# Designing a minibinder for an ImmA/IrrE family metallo-endopeptidase

The target is an ImmA/IrrE family metallo-endopeptidase from Bacillaceae.

Target sequence: MPRSIKPQMLEGDSEELKQLLTDWISAIDIPVVFENTGSANGYYHLVDNYIAIHEERSTMQQLKTLVHEYAHHLLHRKNGGEFNTASTDIKESQAESVAFIVMAHYNFDTSKYSFPYVAGWSGDIDIIKKIGTDIVKCSHTIIEKLGAKEESKEVVTA

Starting binder sequence: LSKYFSPEVLEQFAQGKDPDIDPPSPEEIARLARELAKELAANLEPPTEEEALRLAYVFRLIAQQ

The two are predicted to dock like this:
């Protein structure tokens, strides 16, 4: 019986992380609100096209959640990517994977990351490869968008 | 850690089989995932089919821990 993987809450809360979160929010192109999202770490609102982030999570968890929900915006809105009609498990696996790659790009400690299932693992390998390709493309889009903001900030401070 | 991405291992995974190799430790899986993610994030060209397969295999390894 395969061992199931449970998500873990990320830790980390510093002024540097809070500034980074502010920078990332200003770099993306949809609104972000902070609220009590109940048991969820956040959500992407498909109809109104905004991200909600749980106001009481650590800043590091909020950074991850921002990327996770923005991946839903890029991949899963009704006029969005090829997997907008995919099962909920596949959509969540893609968003978690995008967050993993983006956070790793910024050298955040990913040793504590715990993915739930990759829903497409038991399916056709061509489907799994397509899921992975879309994950990488989405991650690149996000890294480019976040990097463009950092580049503008760096130029101003030089 | 290159042995986990050998042609033989990836081909067995692509066929839906468990590769014939001792499973990596949790620490090895985390290192594989981080190194792969950095590699995938550093080159913004469209991903190759092999890169997609490596990522899918890492996700299976994480799920099997």
């Amino acid at each position: 019986m395969p061992r199931s993987i449970k998500p873990q809450m990320l830790e980390g809360d510093s002024e540097e992380l809070k500034q980074l979160l502010t920078d990332w929010i200003s770099a993306i192109d949809i609104p972000v609100v902070f609220e009590n999202t109940g048991s969820a770490n956040g959500y992407y609102h498909l109809v109104d096209n905004y991200i909600a982030i749980h106001e009481e999570r650590s800043t590091m968890q909020q950074l991850k959640t921002l990327v996770h929900e923005y991946a839903h915006h890029l991949l899963h809105r009704k006029n969005g990517g090829e997997f907008n009609t995919a099962s909920t498990d596949i959509k969540e696996s893609q968003a978690e994977s995008v967050a993993f790659i983006v956070m790793a790009h910024y050298n955040f400690d990913t040793s504590k990351y715990s993915f739930p299932y990759v829903a497409g693992w038991s399916g056709d390998i061509d489907i799994i490869k397509k899921i992975g390709t879309d994950i990488v493309k989405c991650s690149h889009t996000i890294i480019e968008k976040l990097g463009a903001k950092e580049e503008s900030k760096e130029v101003v401070t030089a | 850690l290159s042995k986990y991405f050998s042609p033989e291992v990836l081909e067995q995974f692509a066929q839906g089989k468990d590769p014939d190799i001792d499973p990596p430790s949790p620490e090895e899986i985390a290192r594989l995932a981080r190194e792969l993610a950095k590699e995938l994030a550093a080159n913004l060209e469209p991903p190759t089919e092999e890169e997609a397969l490596r990522l899918a295999y890492v996700f299976r390894l994480i799920a099997q821990q």

Every structure here is a computed model, and every outcome is a prediction rather than a measurement.

## Binder helix 3 and the loop leading into it

Problem: What happens when I62A shortens a side chain near the end of the binder's helix 3?

Solution: The mutation is predicted to be highly advantageous over the starting design. Alanine still rests against target F115, as isoleucine does. Binder A14, A30 and R34 gain contacts with target I125, F115 and F100, respectively, while binder L44, A56 and F59 lose theirs with target E144, I128 and F115. The smaller side chain may let helix 2 settle against the target's aromatic rings. This candidate becomes the reference, the design on which further mutations are made and judged.

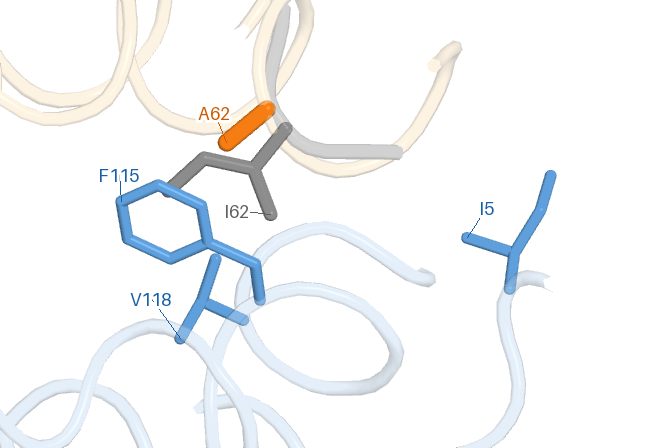
Binder mutation I62A, with the old side chain in gray, the new one in orange, and target I5, F115 and V118 in blue. Throughout, dashed lines are the polar contacts of just the one model drawn; the text counts only contacts that most of the models share.

Problem: How does P47S, in the loop between binder helices 2 and 3, affect the design?

Solution: It is predicted to be tolerated, with no clear gain, so the reference stays. Proline touches target T133 and V136, whereas serine keeps only V136. Neither the rigid ring nor its contact with T133 appears essential.

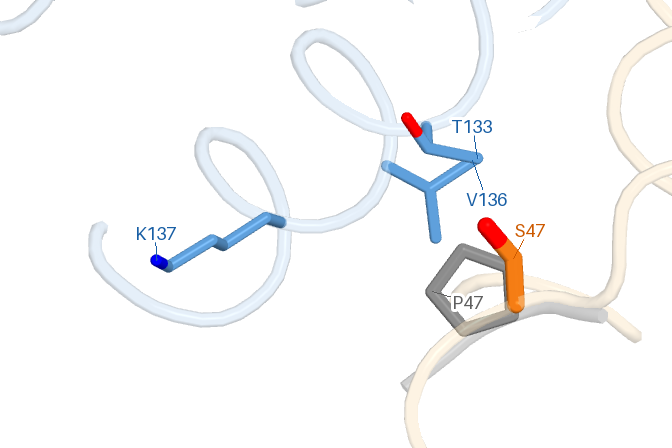
Binder mutation P47S beside target T133, V136 and K137.

## The contact faces of binder helices 2 and 3

Problem: What follows when A33G removes a methyl group from binder helix 2?

Solution: Affinity is expected to fall sharply, and the mutation is dropped. Alanine nestles against target F100 and F115, which glycine only grazes. Among other changes, binder A30 also loses target F115. The methyl group probably fills a small space by the rings, and glycine's flexibility may weaken the helix.

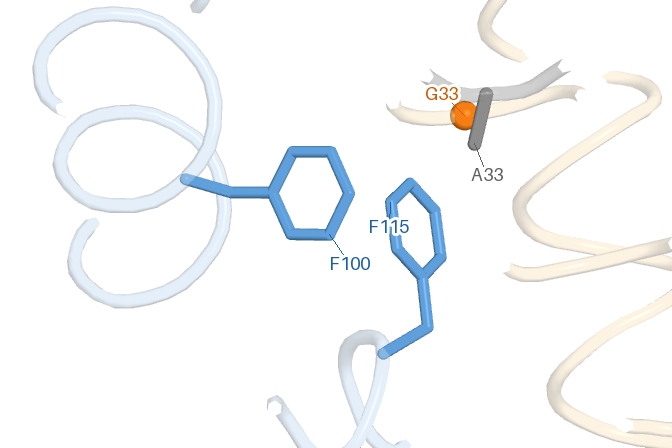
Binder mutation A33G with target F100 and F115.

Problem: How does a candidate fare with A41H, which puts a ring near the end of binder helix 2?

Solution: The change is predicted to be very damaging, so alanine stays. Histidine keeps alanine's contact with target H105 and reaches target I143. However, binder A37 and K38 lose their packing against target F100 and A104, and the backbone hydrogen bond between binder N43 and target H140 disappears. The added bulk seems to unseat its neighbours.

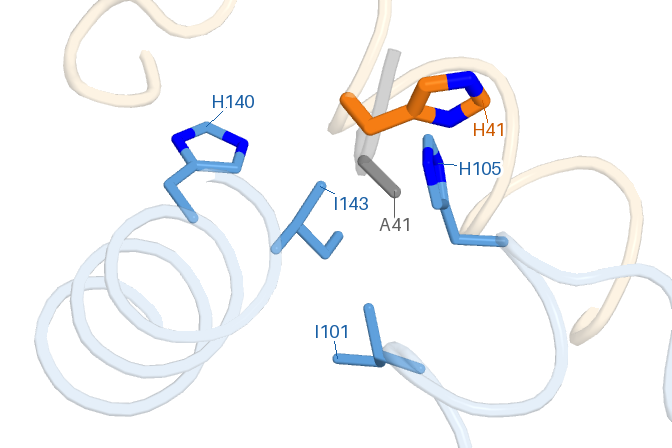
Binder mutation A41H among target I101, H105, H140 and I143.

Problem: What does L55H do in the middle of binder helix 3?

Solution: It is expected to reduce affinity greatly and is set aside. In the reference, leucine lies against target I101. Histidine only brushes target V136, and the binder shifts position, with its R34 and K38 losing their packing against target D109 and A104. A flat, polar ring is probably a poor substitute for leucine on this hydrophobic surface.

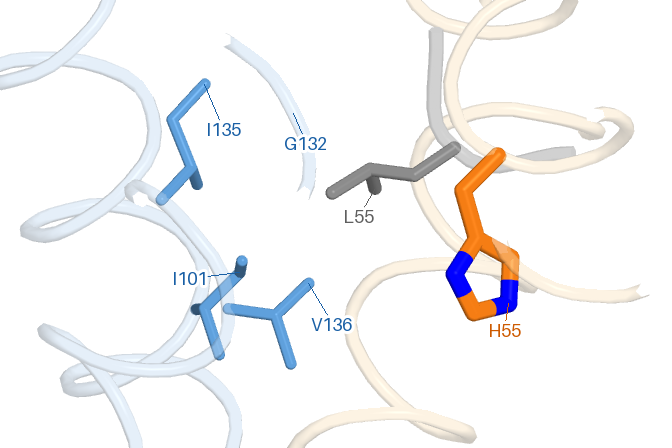
Binder mutation L55H near target I101, G132, I135 and V136.

Problem: What if A33K places a long, charged side chain in binder helix 2?

Solution: A large loss of affinity is predicted, and the reference is unchanged. Lysine still meets target F100 and F115, but binder A30 loses F115, and binder R34 loses target F100 and D109. New contacts from the loop and helix 3 do not compensate. Together with the glycine result, this suggests a site that needs some nonpolar filling but has little room for length or charge.

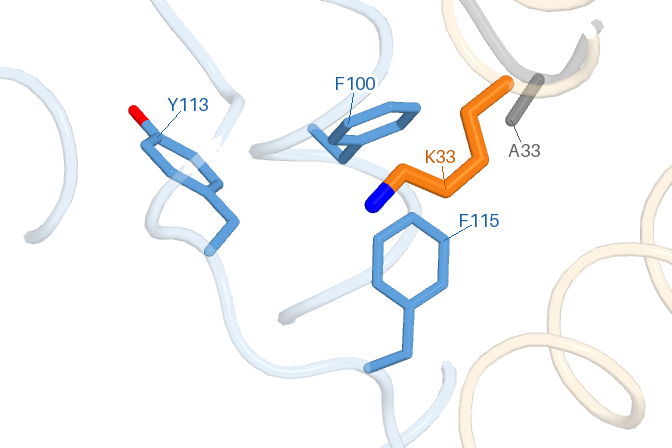
Binder mutation A33K with target F100, Y113 and F115.

Problem: What is the effect of K38Q, which trades a positive charge for an amide on binder helix 2?

Solution: It is predicted to be strongly damaging, so lysine is retained. Both side chains touch target A104 and form a hydrogen bond to target N107, and glutamine adds one to the A104 backbone. Farther along the helix, though, binder A30 and A33 lose their packing against target F115, and binder R34 loses target F100. The extra bond may come at the cost of the helix's fit against these rings.

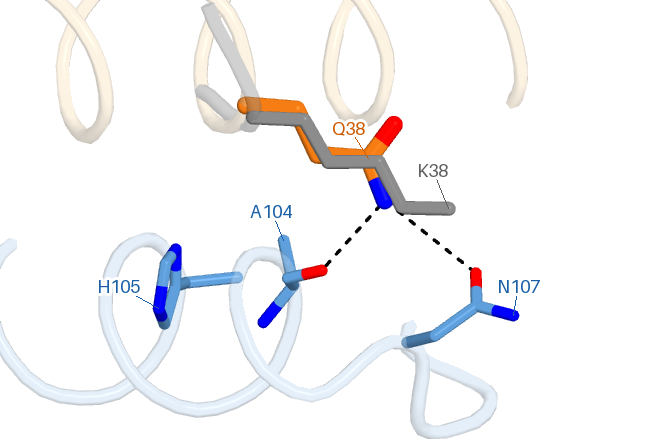
Binder mutation K38Q beside target A104, H105 and N107.

Problem: How does the design respond to I29N, a polar replacement early in binder helix 2?

Solution: This mutation is expected to reduce affinity and is not kept. Isoleucine lightly touches target F115, while asparagine has no lasting contact. Binder F59 gains F115, but binder A63 loses target A119. Even a glancing hydrophobic contact may be useful here, and asparagine is also less suited to a helix.

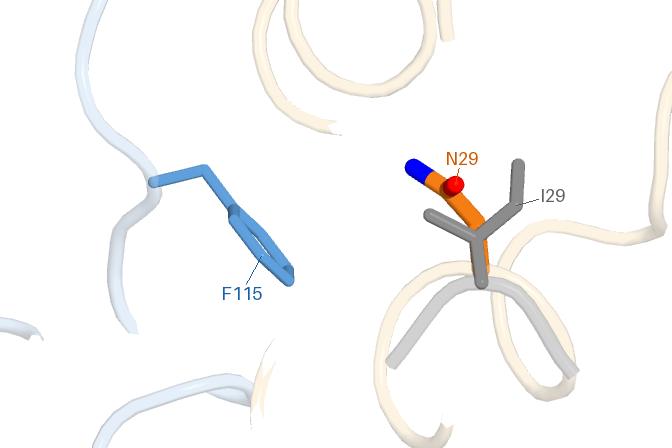
Binder mutation I29N near target F115.

Problem: Does L40I, which moves a side-chain branch in binder helix 2, make a difference?

Solution: The swap is predicted to be tolerated but offers no advantage, so leucine stays. Both residues sit against target V136 and make a backbone hydrogen bond to target H140. Similar size and hydrophobicity probably preserve the fit. Additions elsewhere, including a salt bridge from binder R34 to target D109, bring no evident benefit.

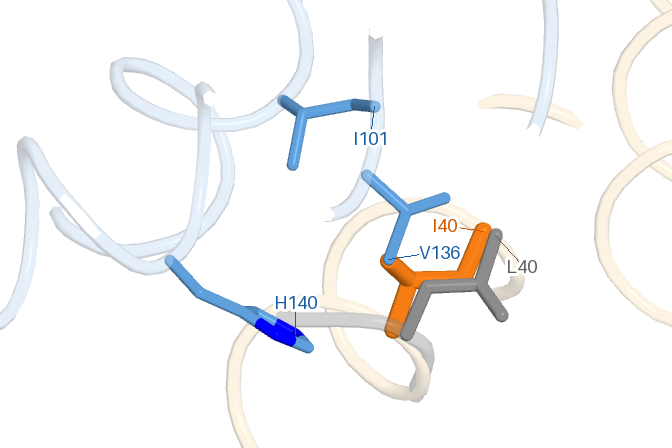
Binder mutation L40I with target I101, V136 and H140.

Problem: What comes of A41I, which adds hydrophobic bulk near the end of binder helix 2?

Solution: It is predicted to be severely damaging and is discarded. Isoleucine reaches target H140 and I143 as well as alanine's partner, H105. Meanwhile binder A30 loses target F115, and binder R34 loses target F100 and D109. Histidine and isoleucine both gain local contacts while costing others along the helix, so size is the likely difficulty.

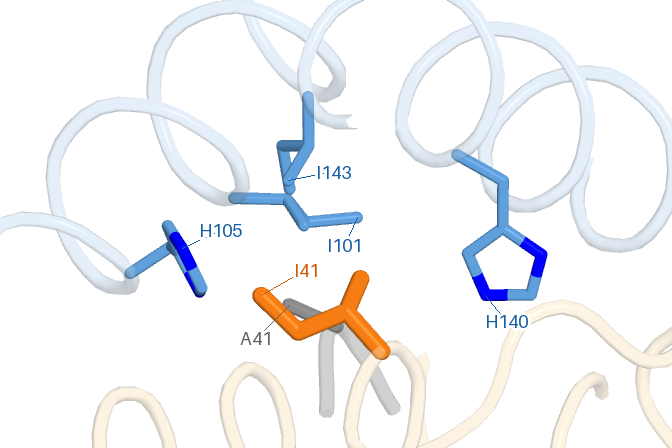
Binder mutation A41I among target I101, H105, H140 and I143.

## The binder's C-terminal end and connecting loop

Problem: What happens when Q65F gives the binder an aromatic last residue?

Solution: Affinity is expected to decline, so glutamine remains. Glutamine skims target I5 and F115, whereas phenylalanine finds no stable partner. The ring may be left exposed to solvent, although such faint contacts explain little.

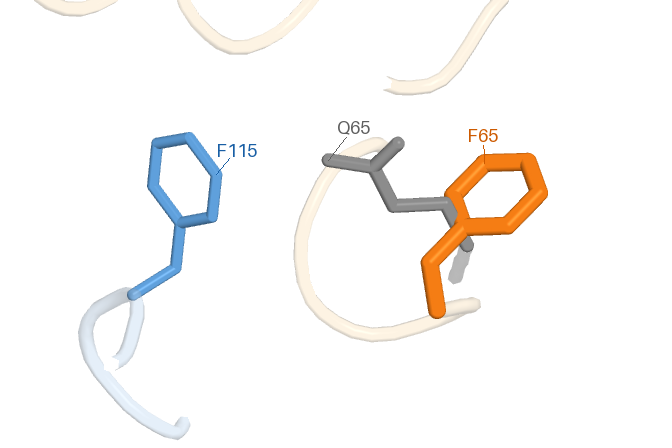
Binder mutation Q65F near target F115.

Problem: How does N43H, in the loop just after binder helix 2, compare with the reference?

Solution: It is predicted to be damaging and is not carried forward. The backbone hydrogen bond to target H140 is present with either residue, and no other contact changes. The contacts do not explain this result.

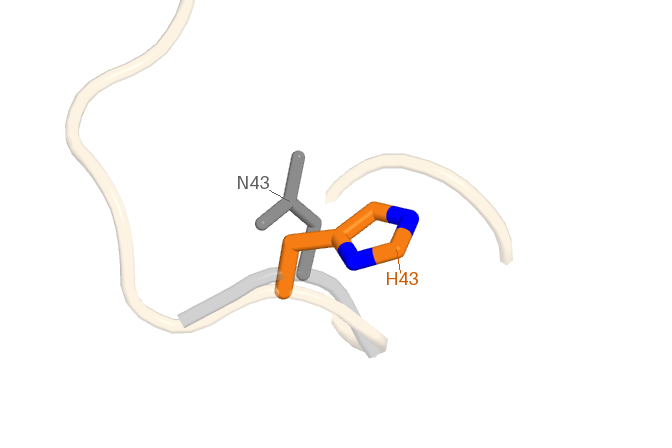
Binder mutation N43H, with no target residue close enough to be drawn.

Problem: What does removing a methyl group with A63G do at the end of binder helix 3?

Solution: It is expected to enhance affinity, and this candidate becomes the reference, carrying both I62A and A63G. Alanine rests on target A119, while glycine makes only faint contact with target F115 and A119. Added packing therefore cannot account for the gain. Glycine may let the end of the helix relax, but the contacts do not establish this.

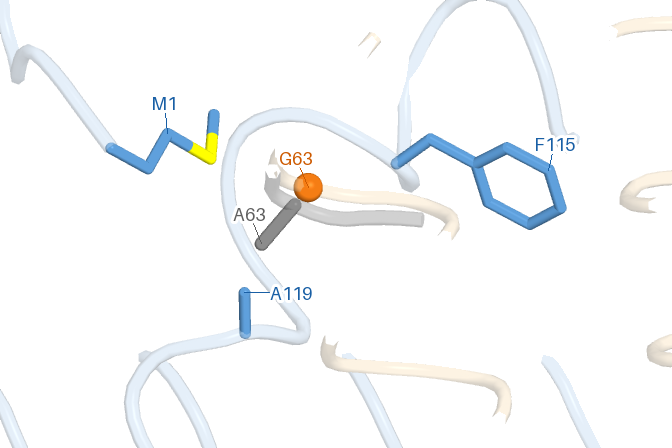
Binder mutation A63G with target M1, F115 and A119.

## Across the binder's helix–loop–helix surface

Problem: What results when R34A strips a long, charged side chain from binder helix 2?

Solution: The mutation is predicted to be tolerated, leaving the reference as it is. Arginine lies against target F100 and D109, whereas alanine just brushes target F100 and A104. Binder L53 gains a contact with target K129. Either that offsets the loss or the arginine contributes little. Its lost contacts in earlier candidates may thus be a sign of a displaced helix more than a cause of harm.

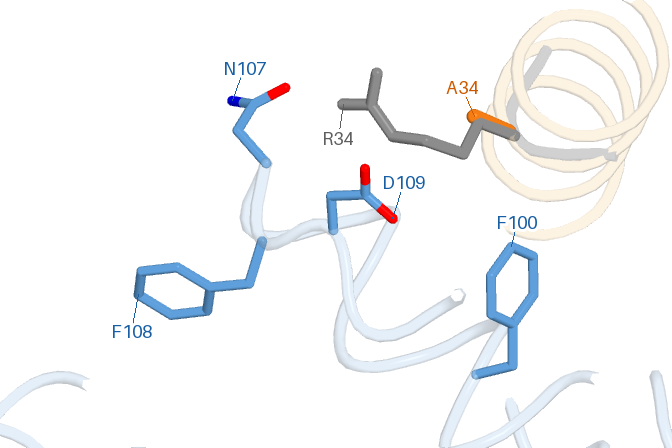
Binder mutation R34A beside target F100, N107, F108 and D109.

Problem: Does it matter if E45D shortens an acidic side chain in the binder's connecting loop?

Solution: Predicted affinity is essentially unchanged, and glutamate is kept. Both residues make only marginal contact with target H140. With the charge preserved at a peripheral position, the difference in length seems unimportant.

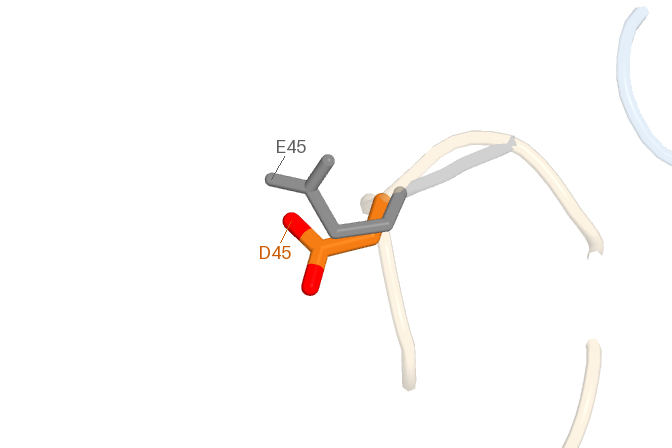
Binder mutation E45D, with no target residue near enough to appear.

Problem: How does a candidate fare when A52K introduces lysine early in binder helix 3?

Solution: The mutation is predicted to be advantageous and joins the reference. Lysine keeps alanine's contacts with target K129 and G132, extends to target T133, and forms hydrogen bonds to T133 and the K129 backbone. Its hydrocarbon stem can lie along the target helix while its amino group reaches oxygen atoms, which plausibly explains the gain. Binder I29 and A56 also gain packing against target F115 and I128, and binder R60 bonds to the backbone of target S122, although binder A14 loses target I125.

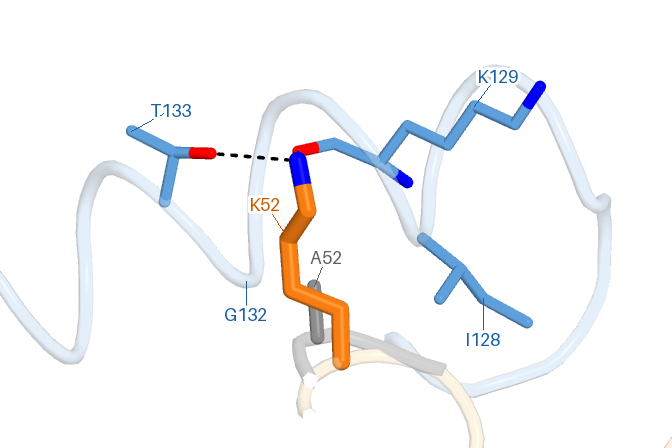
Binder mutation A52K with target I128, K129, G132 and T133.

Problem: What is the effect of L40Q, which puts an amide side chain into binder helix 2?

Solution: It is expected to reduce affinity substantially and is rejected. Glutamine retains leucine's contact with target V136 and the backbone hydrogen bond to target H140, but the binder moves. Its A41 and L44 gain contacts around target H105, H140 and I143, while its I29 and A30 lose target F115 and its A33 loses target F100. Since isoleucine is tolerated here, hydrophobic character appears to matter more than exact shape.

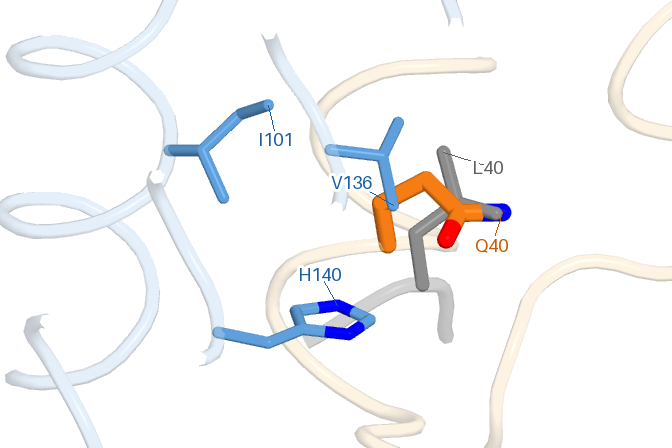
Binder mutation L40Q near target I101, V136 and H140.

## The interface as a whole

The best design carries I62A, A63G and A52K. It is predicted to bind far better than the starting design, and its interface is modelled with confidence.

Final binder sequence: LSKYFSPEVLEQFAQGKDPDIDPPSPEEIARLARELAKELAANLEPPTEEEKLRLAYVFRLAGQQ

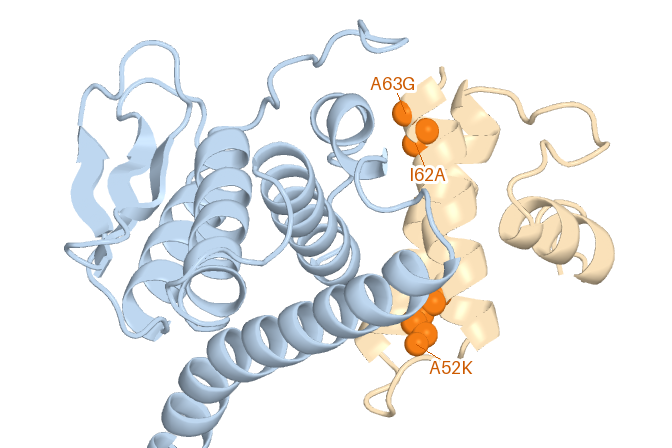
The final complex, with the target in pale blue, the binder in pale orange, and the side chains that differ from the start as orange spheres.

The predictions favor a binder whose helix 2 lies closely along target F115, F100, I101 and H105. That means alanine at binder positions 33 and 41, isoleucine at 29, leucine or isoleucine at 40 against target V136, and lysine at 38 beside target A104 and N107. In the binder's loop, asparagine is preferred to histidine at 43.

On binder helix 3, the models favor hydrophobic leucine at 55, which in the final design joins binder A56 and F59 around target W121. They also favor lysine at 52, bonding to target K129 and T133, and small residues at the helix end: alanine at 62 and glycine at 63. Binder positions 34, 45 and 47 each accept the one replacement tried.

The changes to avoid in the binder are added bulk at 33 or 41, glycine at 33, polar replacements at 29, 40 or 55, glutamine at 38, and phenylalanine at 65. Above all, the predictions favor keeping helix 2 seated against target F100 and F115 over gaining a local contact that disturbs that fit.